User: How does this nanobody sit on its target, a putative quinol monooxygenase from Peribacillus?

Target sequence: MITMHGYMKINKDHRTEFLEKVKDVIAASRAETGNISYNLYENTQEQNHFVMLEEWQDEEAIEIHGKTEHFQNFLKLAQSFLLEAPVIKRIS

Starting design: QVQLVESGGGSVQAGGSLRLSCAASGSNIRIYFGGWFRQAPGKEREGVAALIPLNGDTYYANSVKGRFTVSLDNAKNTVYLQMNSLKPEDTALYYCAALITDSDGRLTGSPLFYWGQGTQVTVSA

Backbone model:
């Protein structure tokens, strides 16, 4: 099992659009065979600061996820929502 | 370790052009996503342009659409931003960001996103 954290700082003017679009990537990611969990959390002390907490079966599951249309489309769209590049950490 | 090095910034008069480069150094790596962000004085950082090399998809902020072009040289692992018809409002510190994979396209590193130090672009009226 591999745990990934994706930290995102969202432009407040695009919060509603972000929360709507992120539902699509969450649903599609959870439907991937190798996905164990895929959940979005917000920092209660810093509005619009989010983390995606992800659990994957193995390295191949993450490789497959990275090549999906829903992941690629989300990265492209996120350019309009983000204040900076996301911070993606693999947790061991 | 991967490093991103931006270059090509400088001063230009309105209507001019500049080309920014972002070279990813390291062995057995590929750029999976390349993006440009900018921060103007007194403003929050914003996304400018992005490229997904696998399928060639691009994104541009509305303020730069039609004037800026993002591209990638796979052989050099370098992302470019061609900036034409520059305006004083484009004055900012420009940052490159990239999602890096190994040569097989696997997301195995930590961190996976890398930032450059930034390159200054100044556009005079």
């Amino acid at each position: 099992m591999i745990t990934m954290h994706g930290y995102m700082k969202i432009n407040k003017d695009h919060r509603t659009e972000f929360l709507e679009k992120v539902k699509d990537v969450i649903a599609a990611s959870r439907a991937e065979t190798g996905n164990i969990s895929y959940n979005l959390y917000e920092n209660t002390q810093e509005q619009n600061h989010f983390v995606m907490l992800e659990e994957w079966q193995d390295e191949e599951a993450i490789e497959i996820h990275g090549k999906t249309e829903h992941f690629q489309n989300f990265l492209k769209l996120a350019q309009s929502f983000l204040l900076e590049a996301p911070v993606i950490k693999r947790i061991s | 370790q991967v490093q991103l090095v931006e270059s090509g910034g400088g001063s230009v008069q309105a209507g001019g052009s500049l080309r920014l480069s972002c070279a990813a150094s390291g062995s057995n790596i590929r750029i999976y996503f390349g993006g440009w962000f900018r921060q103007a004085p007194g403003k929050e950082r914003e996304g400018v342009a992005a490229l997904i090399p696998l399928n060639g998809d691009t994104y541009y902020a509305n303020s730069v659409k039609g004037r800026f072009t993002v591209s990638l040289d796979n052989a050099k692992n370098t992302v470019y931003l061609q900036m034409n018809s520059l305006k004083p409002e484009d004055t900012a510190l420009y940052y490159c960001a990239a999602l890096i994979t190994d040569s097989d396209g696997r997301l195995t590193g930590s961190p996976l996103f890398y930032w450059g130090q930034g390159t200054q672009v100044t556009v005079s009226a």

Advisor: Structures and effects on binding here all come from computation, not experiment. Numbering is sequential along each chain, not an antibody scheme. CDR1 and CDR2 lie along the target helix bearing Phe71, Gln72, Leu75, Lys76 and Gln79. Framework residues cover target Leu83 to Ala85, while CDR3 reaches target Ile62, Glu63 and Ile88.

User: What does Ile52Val do in the binder's CDR2?

Advisor: Ile52 rests against target Gln72. The change leaves predicted affinity about the same. Valine keeps that contact, so the extra carbon seems dispensable in this design, which stays the running best.

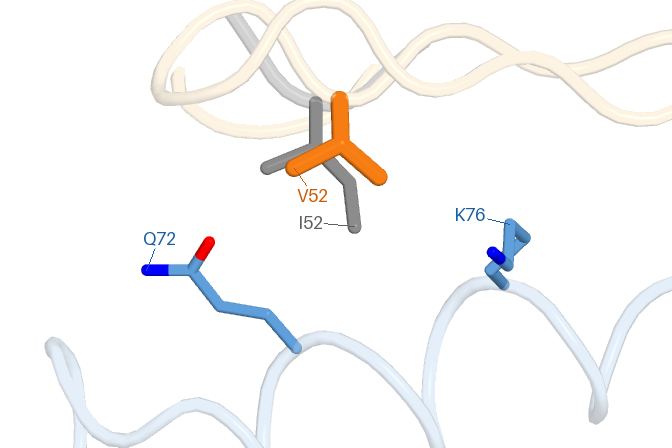
Binder change Ile52Val beside target Gln72 and Lys76, with the old side chain gray, the new one orange and target residues blue. Only one of the repeated predictions is pictured each time, with dashes for its possible hydrogen bonds; the text goes by what most predictions agree on, which may be fewer bonds.

User: And Tyr32His in CDR1?

Advisor: Tyr32 packs against target Gly66 and Phe71 and hydrogen-bonds to Gln72 and the Gly66 backbone. Predicted affinity hardly moves, so the candidate is set aside. Histidine keeps only the Gly66 bond, but new contacts elsewhere with target Lys76 and Gln79 may compensate.

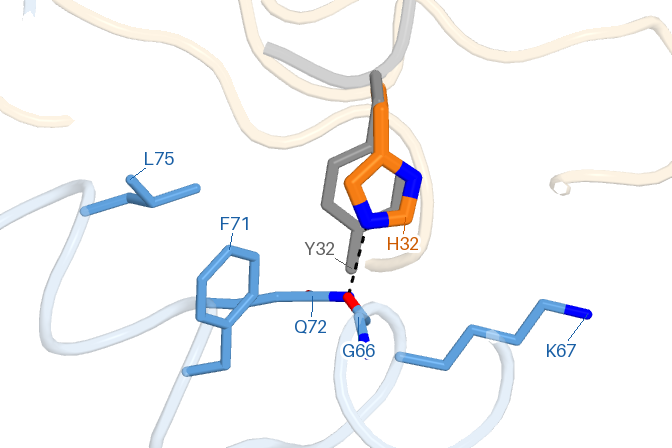
Tyr32His with target Gly66, Phe71 and Gln72.

User: What about Thr108Gly in CDR3?

Advisor: Thr108 only grazes target Glu59 and Arg90. No real shift in affinity is predicted, and threonine stays. Glycine's backbone bonds to Arg90 and binder Ser110 leans on it, perhaps offsetting the lost side chain.

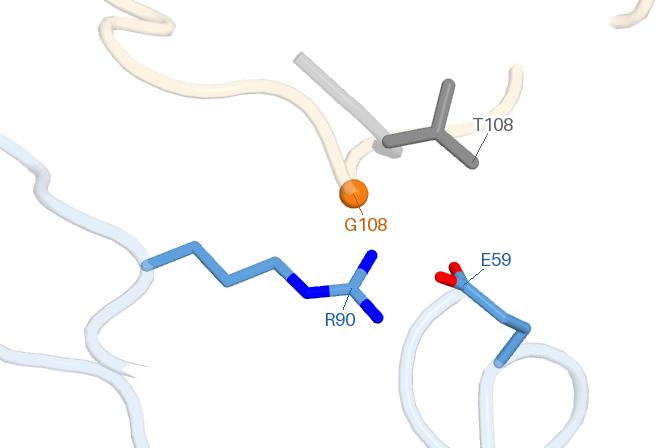
Thr108Gly with target Glu59 and Arg90.

User: Next door, Gly109Gln?

Advisor: Gly109 just brushes target Arg90. The complex is predicted to be about as stable, and the change is not kept. Glutamine gets no more than a brush either, which probably explains it.

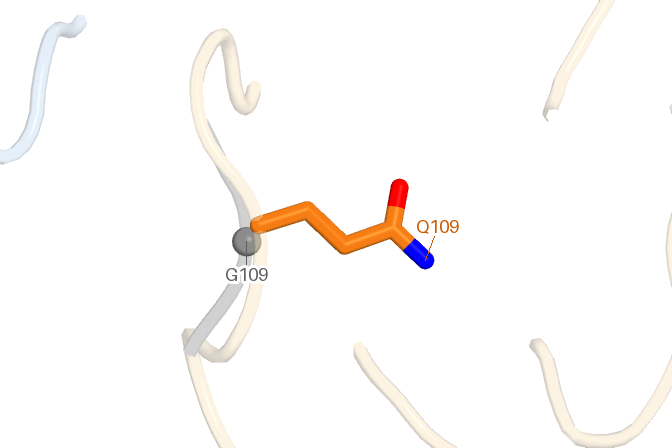
Gly109Gln, with no target residue close enough to draw.

User: How does Phe33Asn/Asn55Ser/Gly105Gln/Phe113His fare?

Advisor: Phe33 lies on target Leu75, Asn55 bonds to Gln72, Gly105 skims Glu63, and Phe113 covers Ala85, Pro86 and Ile88. This candidate is predicted to destabilize the complex greatly and is dropped. No reliable pose emerges. Putting polar groups in place of two rings on hydrophobic surface may be costly, though no change is isolated.

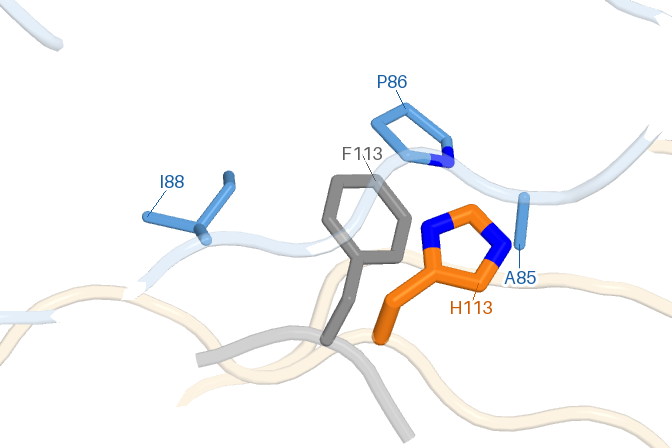
Phe113His with target Ala85, Pro86 and Ile88.

User: And Phe33Trp/Asp57Phe/Leu99Arg/Gly105Pro?

Advisor: Besides the contacts of Phe33 and Gly105, Asp57 forms a salt bridge with target Lys76, and Leu99 meets target Phe71. Predicted affinity is far lower, so this is discarded. Its placement is uncertain, but removing a charge pair and putting a charge at a hydrophobic contact are plausible causes.

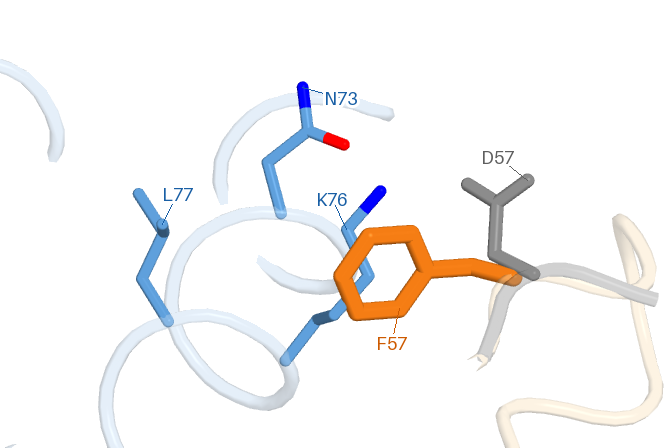
Asp57Phe, overlaid on the earlier pose, with target Asn73, Lys76 and Leu77.

User: What happens with Ala50Gly in CDR2?

Advisor: Ala50 sits against target Gln79. Predicted affinity is essentially unchanged, and alanine remains. Glycine mostly loses that contact, suggesting the methyl group contributes little.

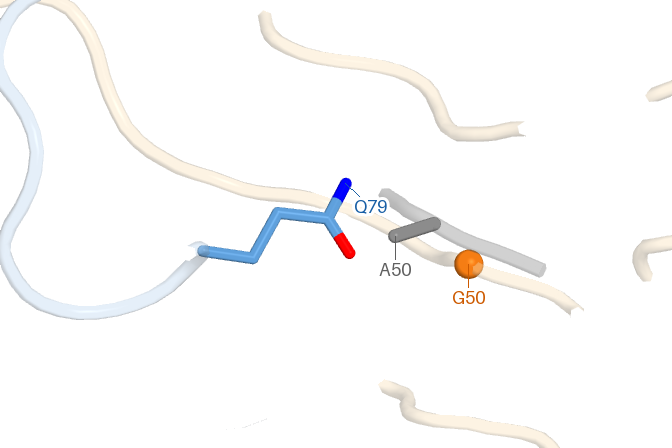
Ala50Gly with target Gln79.

User: And Leu112Arg in CDR3?

Advisor: Leu112 packs against target Ile88, and their backbones share a hydrogen bond. The change is predicted to stabilize the complex, making this the running best. Arginine holds no lasting target contact. Binder Leu107 gains a backbone bond to target Glu63, Thr108 meets target Glu59, and Tyr59 meets target Lys76, while binder Tyr32 and Phe37 lose some contacts. The benefit may come from CDR3 resettling.

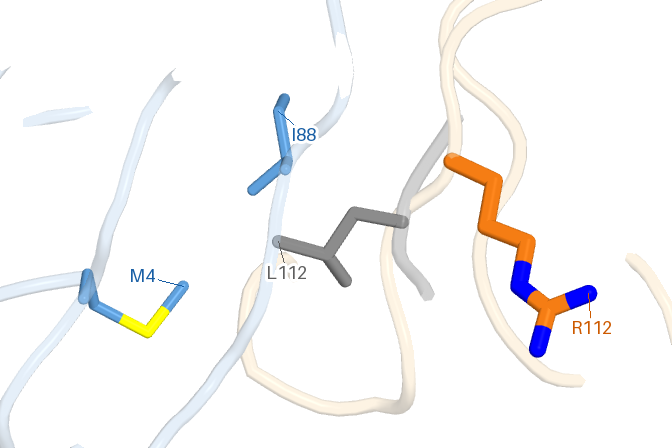
Leu112Arg with target Met4 and Ile88.

User: On that background, what does Tyr59Ser do?

Advisor: Binder Tyr59, in CDR2, now leans on target Lys76. Predicted affinity is much higher, and this candidate becomes the running best. Serine scarcely reaches Lys76, but binder Arg106 gains a salt bridge with target Glu60, although binder Glu44 approaches the like-charged target Asp13. Shedding the bulky ring may let the nanobody seat better; the local contact alone doesn't explain the gain.

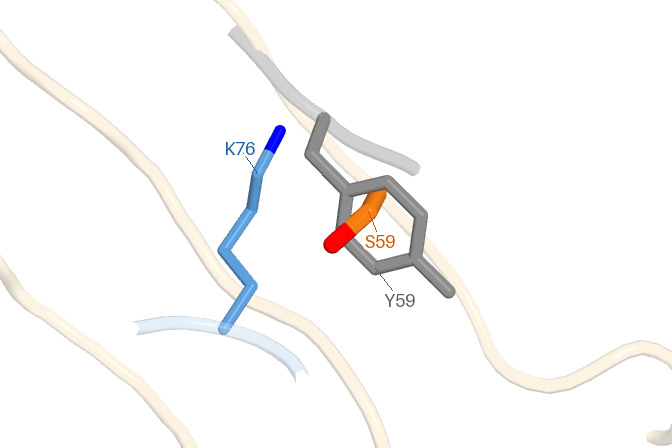
Tyr59Ser with target Lys76.

User: What about Leu107Asn in CDR3?

Advisor: Leu107 nestles against target Ile62 and Phe71, its backbone bonded to Glu63. Asparagine is predicted to destabilize the complex severely, so leucine stays. No trustworthy pose results. The side chains are similar in size, which suggests that this hydrophobic patch tolerates a polar amide poorly.

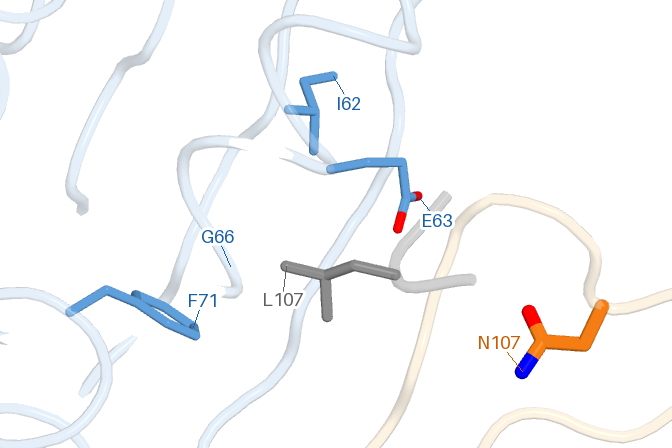
Leu107Asn, overlaid on the earlier pose, with target Ile62, Glu63 and Phe71.

User: And Phe33Gln/Ser59Gln/Leu99Phe/Thr108Arg?

Advisor: Phe33 now spans target Leu75, Lys76 and Gln79. Ser59 grazes Lys76, and Leu99 grazes Leu75 and Ile88. Thr108 touches target Glu59 and Ile62 and bonds to Glu63. Predicted affinity falls steeply, and the candidate is rejected. With no dependable pose, I can only suspect the lost ring or crowding by three larger side chains.

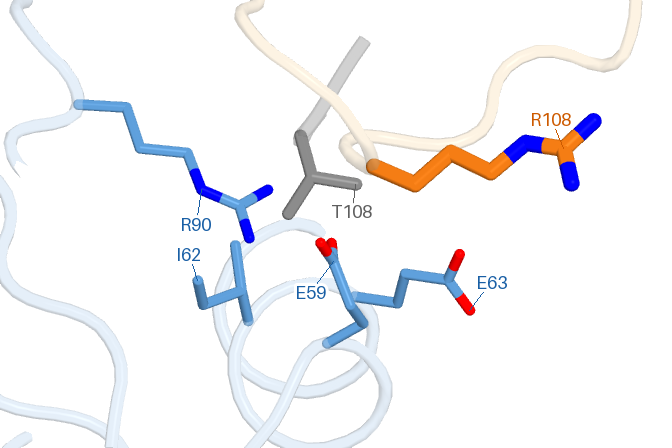
Thr108Arg with target Glu59, Ile62, Glu63 and Arg90.

User: How about Pro53Asn/Leu54Arg/Leu107Ser/Thr108Ser?

Advisor: Pro53 has no stable target contact, Leu54 touches target Lys67, and Leu107 and Thr108 hold the helix around target Ile62 and Glu63. The complex is predicted to be far less stable, so none is kept. The pose is unresolved. Another polar residue at binder position 107 could be responsible, as could arginine near the positive Lys67.

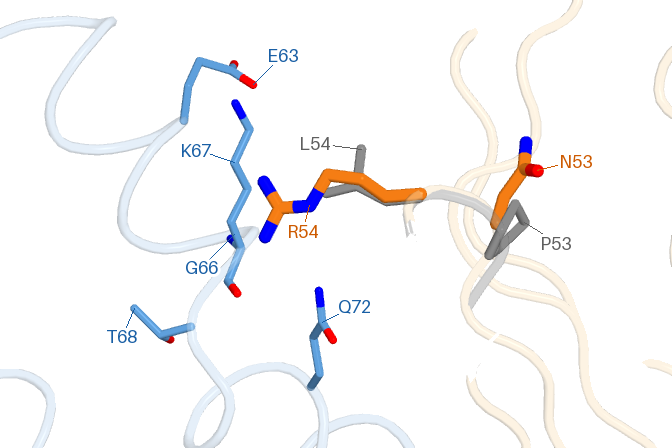
Leu54Arg and Pro53Asn, overlaid on the earlier pose, with target Lys67, Thr68 and Gln72.

User: What does Phe33Tyr/Ile52Leu/Leu54Ile/Phe113Tyr give?

Advisor: Phe33 and Phe113 share target Leu75, with Phe113 also on Pro86 and Ile88. Ile52 touches target Gln72 and Lys76, and Leu54 touches Lys67. Predicted affinity is lower, and the running best stands. Both tyrosines bond to target Gln79, and Ile54 keeps Lys67. However, Tyr113 leaves Leu75 and Ile88, Tyr33 and Leu52 leave Lys76, and binder Asn55 loses its Gln72 bond. The new polar bonds may not repay these losses.

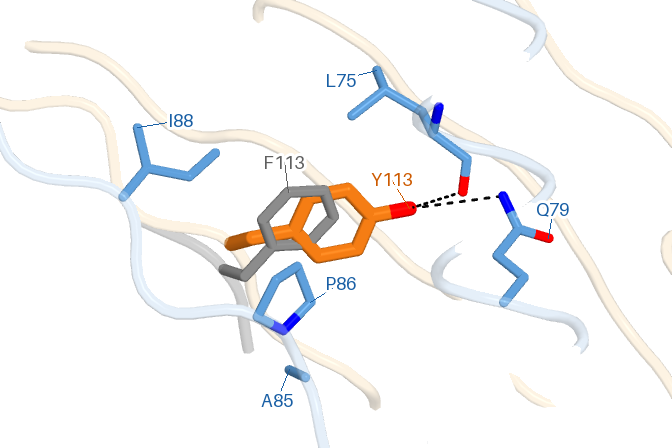
Phe113Tyr with target Leu75, Gln79, Pro86 and Ile88.

User: And Ile52Leu/Arg106Leu/Leu107Tyr/Pro111Thr?

Advisor: Ile52 and Leu107 sit as before, Arg106 pairs with target Glu60 and lies along Glu63, and Pro111 rests on target Ile88. A large destabilization is predicted, so the candidate is dropped. No credible pose shows why, but leucine cannot form the salt bridge, and tyrosine may be too large for the Ile62 patch.

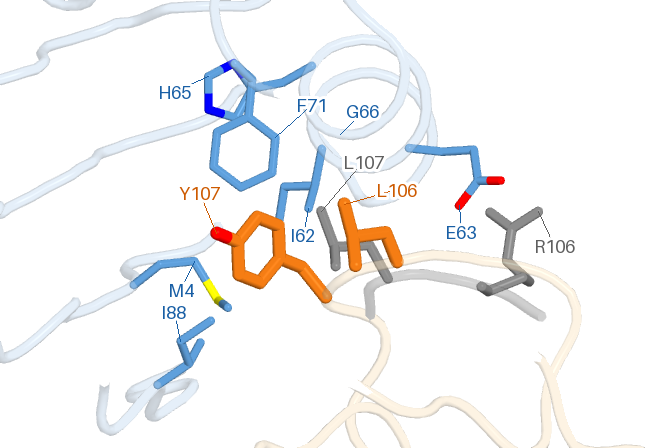
Leu107Tyr and Arg106Leu with target Ile62, Glu63, Phe71 and Ile88.

User: What does Ile52Val do on the current background?

Advisor: Ile52 here touches both target Gln72 and Lys76. This time predicted affinity is lower, and isoleucine stays. Valine reaches only Gln72, and binder Leu107 loses target Ile62, though Ser59 gains Lys76. The extra carbon seems to matter once it has a contact to make.

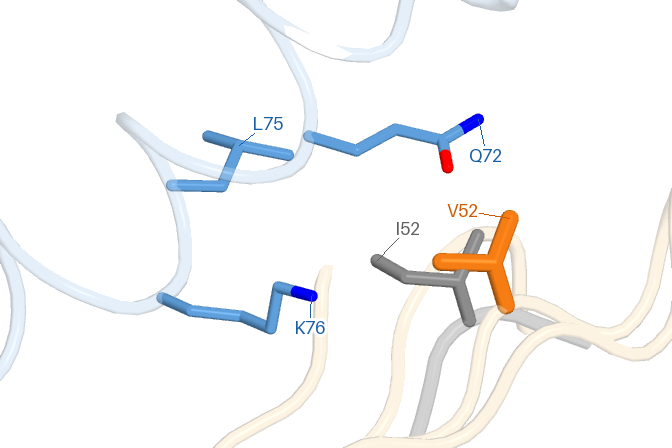
Ile52Val with target Gln72, Leu75 and Lys76.

User: What about Tyr32Asn/Ala50Val/Asn55Arg/Ser59Ile?

Advisor: Tyr32 packs on and bonds to target Gly66, Asn55 bonds to Gln72, Ala50 touches Lys76, and Ser59 barely reaches it. Together the changes are predicted to destabilize the complex strongly and are not carried forward. The model finds no convincing pose; added bulk across CDR2 is one possible cause.

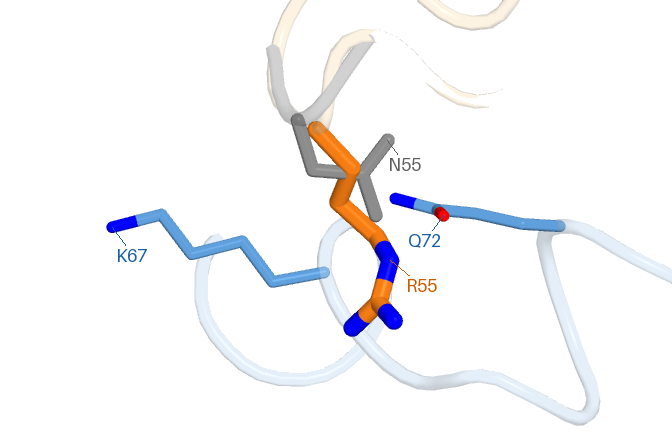
Asn55Arg, overlaid on the earlier pose, with target Lys67 and Gln72.

User: And Gly35Met/Leu54Glu/Asp104Ser/Thr108Gly?

Advisor: Gly35, in CDR1, skims target Gln79, Leu54 touches Lys67, Asp104 has no persistent contact, and Thr108 engages target Glu59, Ile62 and Glu63. Predicted affinity is higher, giving a new running best. The pose shifts: Met35 packs against target Gln79 and Ala85, Glu54 bonds to Gln72, Gly108 keeps the backbone bond to Glu63, and Ser104 stays free. Binder Tyr32 regains its Gln72 bond, and binder Glu44 leaves target Asp13 and His14. Filled space and relieved repulsion may both help, but no single change can take the credit.

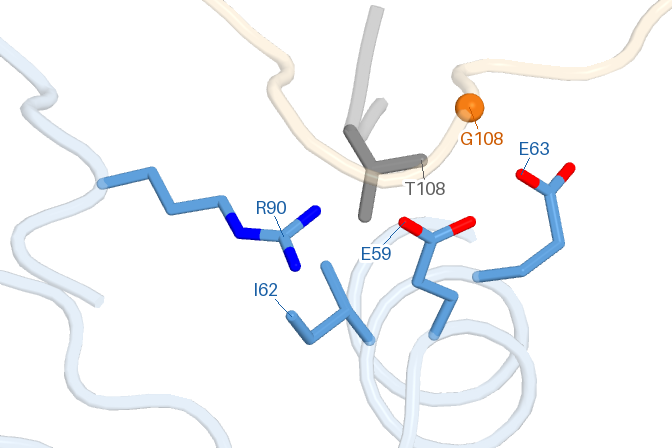
Thr108Gly with target Glu59, Ile62, Glu63 and Arg90.

User: Which design is best overall?

Advisor: That one, carrying Gly35Met/Leu54Glu/Tyr59Ser/Asp104Ser/Thr108Gly/Leu112Arg. Its predicted affinity is far higher than the starting design's, and its interface is modelled with confidence.

Final design: QVQLVESGGGSVQAGGSLRLSCAASGSNIRIYFGMWFRQAPGKEREGVAALIPENGDTSYANSVKGRFTVSLDNAKNTVYLQMNSLKPEDTALYYCAALITDSSGRLGGSPRFYWGQGTQVTVSA

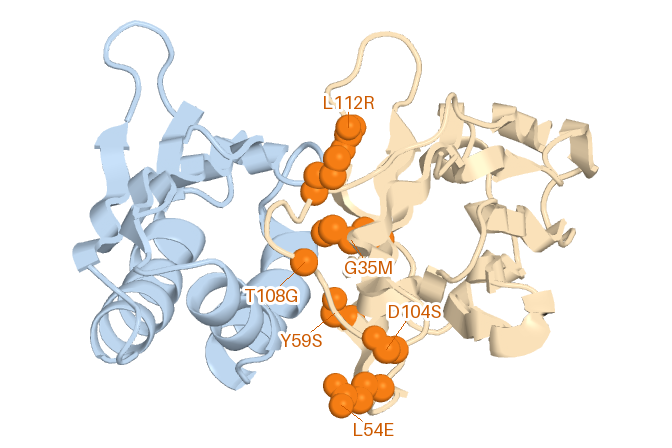
The final complex, target pale blue and binder pale orange, with side chains that differ from the start as orange spheres.

User: So what does this target want from a binder?

Advisor: The predictions favor hydrophobic cover for target Leu75 and the stretch from Leu82 to Ile88, supplied by binder Phe33, Met35, Phe37 and Phe113. Around it, binder Asp57, Arg106 and Arg45 pair with target Lys76, Glu60 and Glu84, respectively, while binder Tyr32 and Glu54 hydrogen-bond to target Gln72. Many of these roles rest on modelled contacts or grouped changes.

Single changes give firmer support for a small serine at binder position 59, arginine over leucine at 112, leucine at 107 and, in the later background, isoleucine at 52. The predictions disfavor a polar side chain at 107 and, less certainly, replacing the phenylalanines at 33 and 113, breaking the salt bridges or crowding CDR2.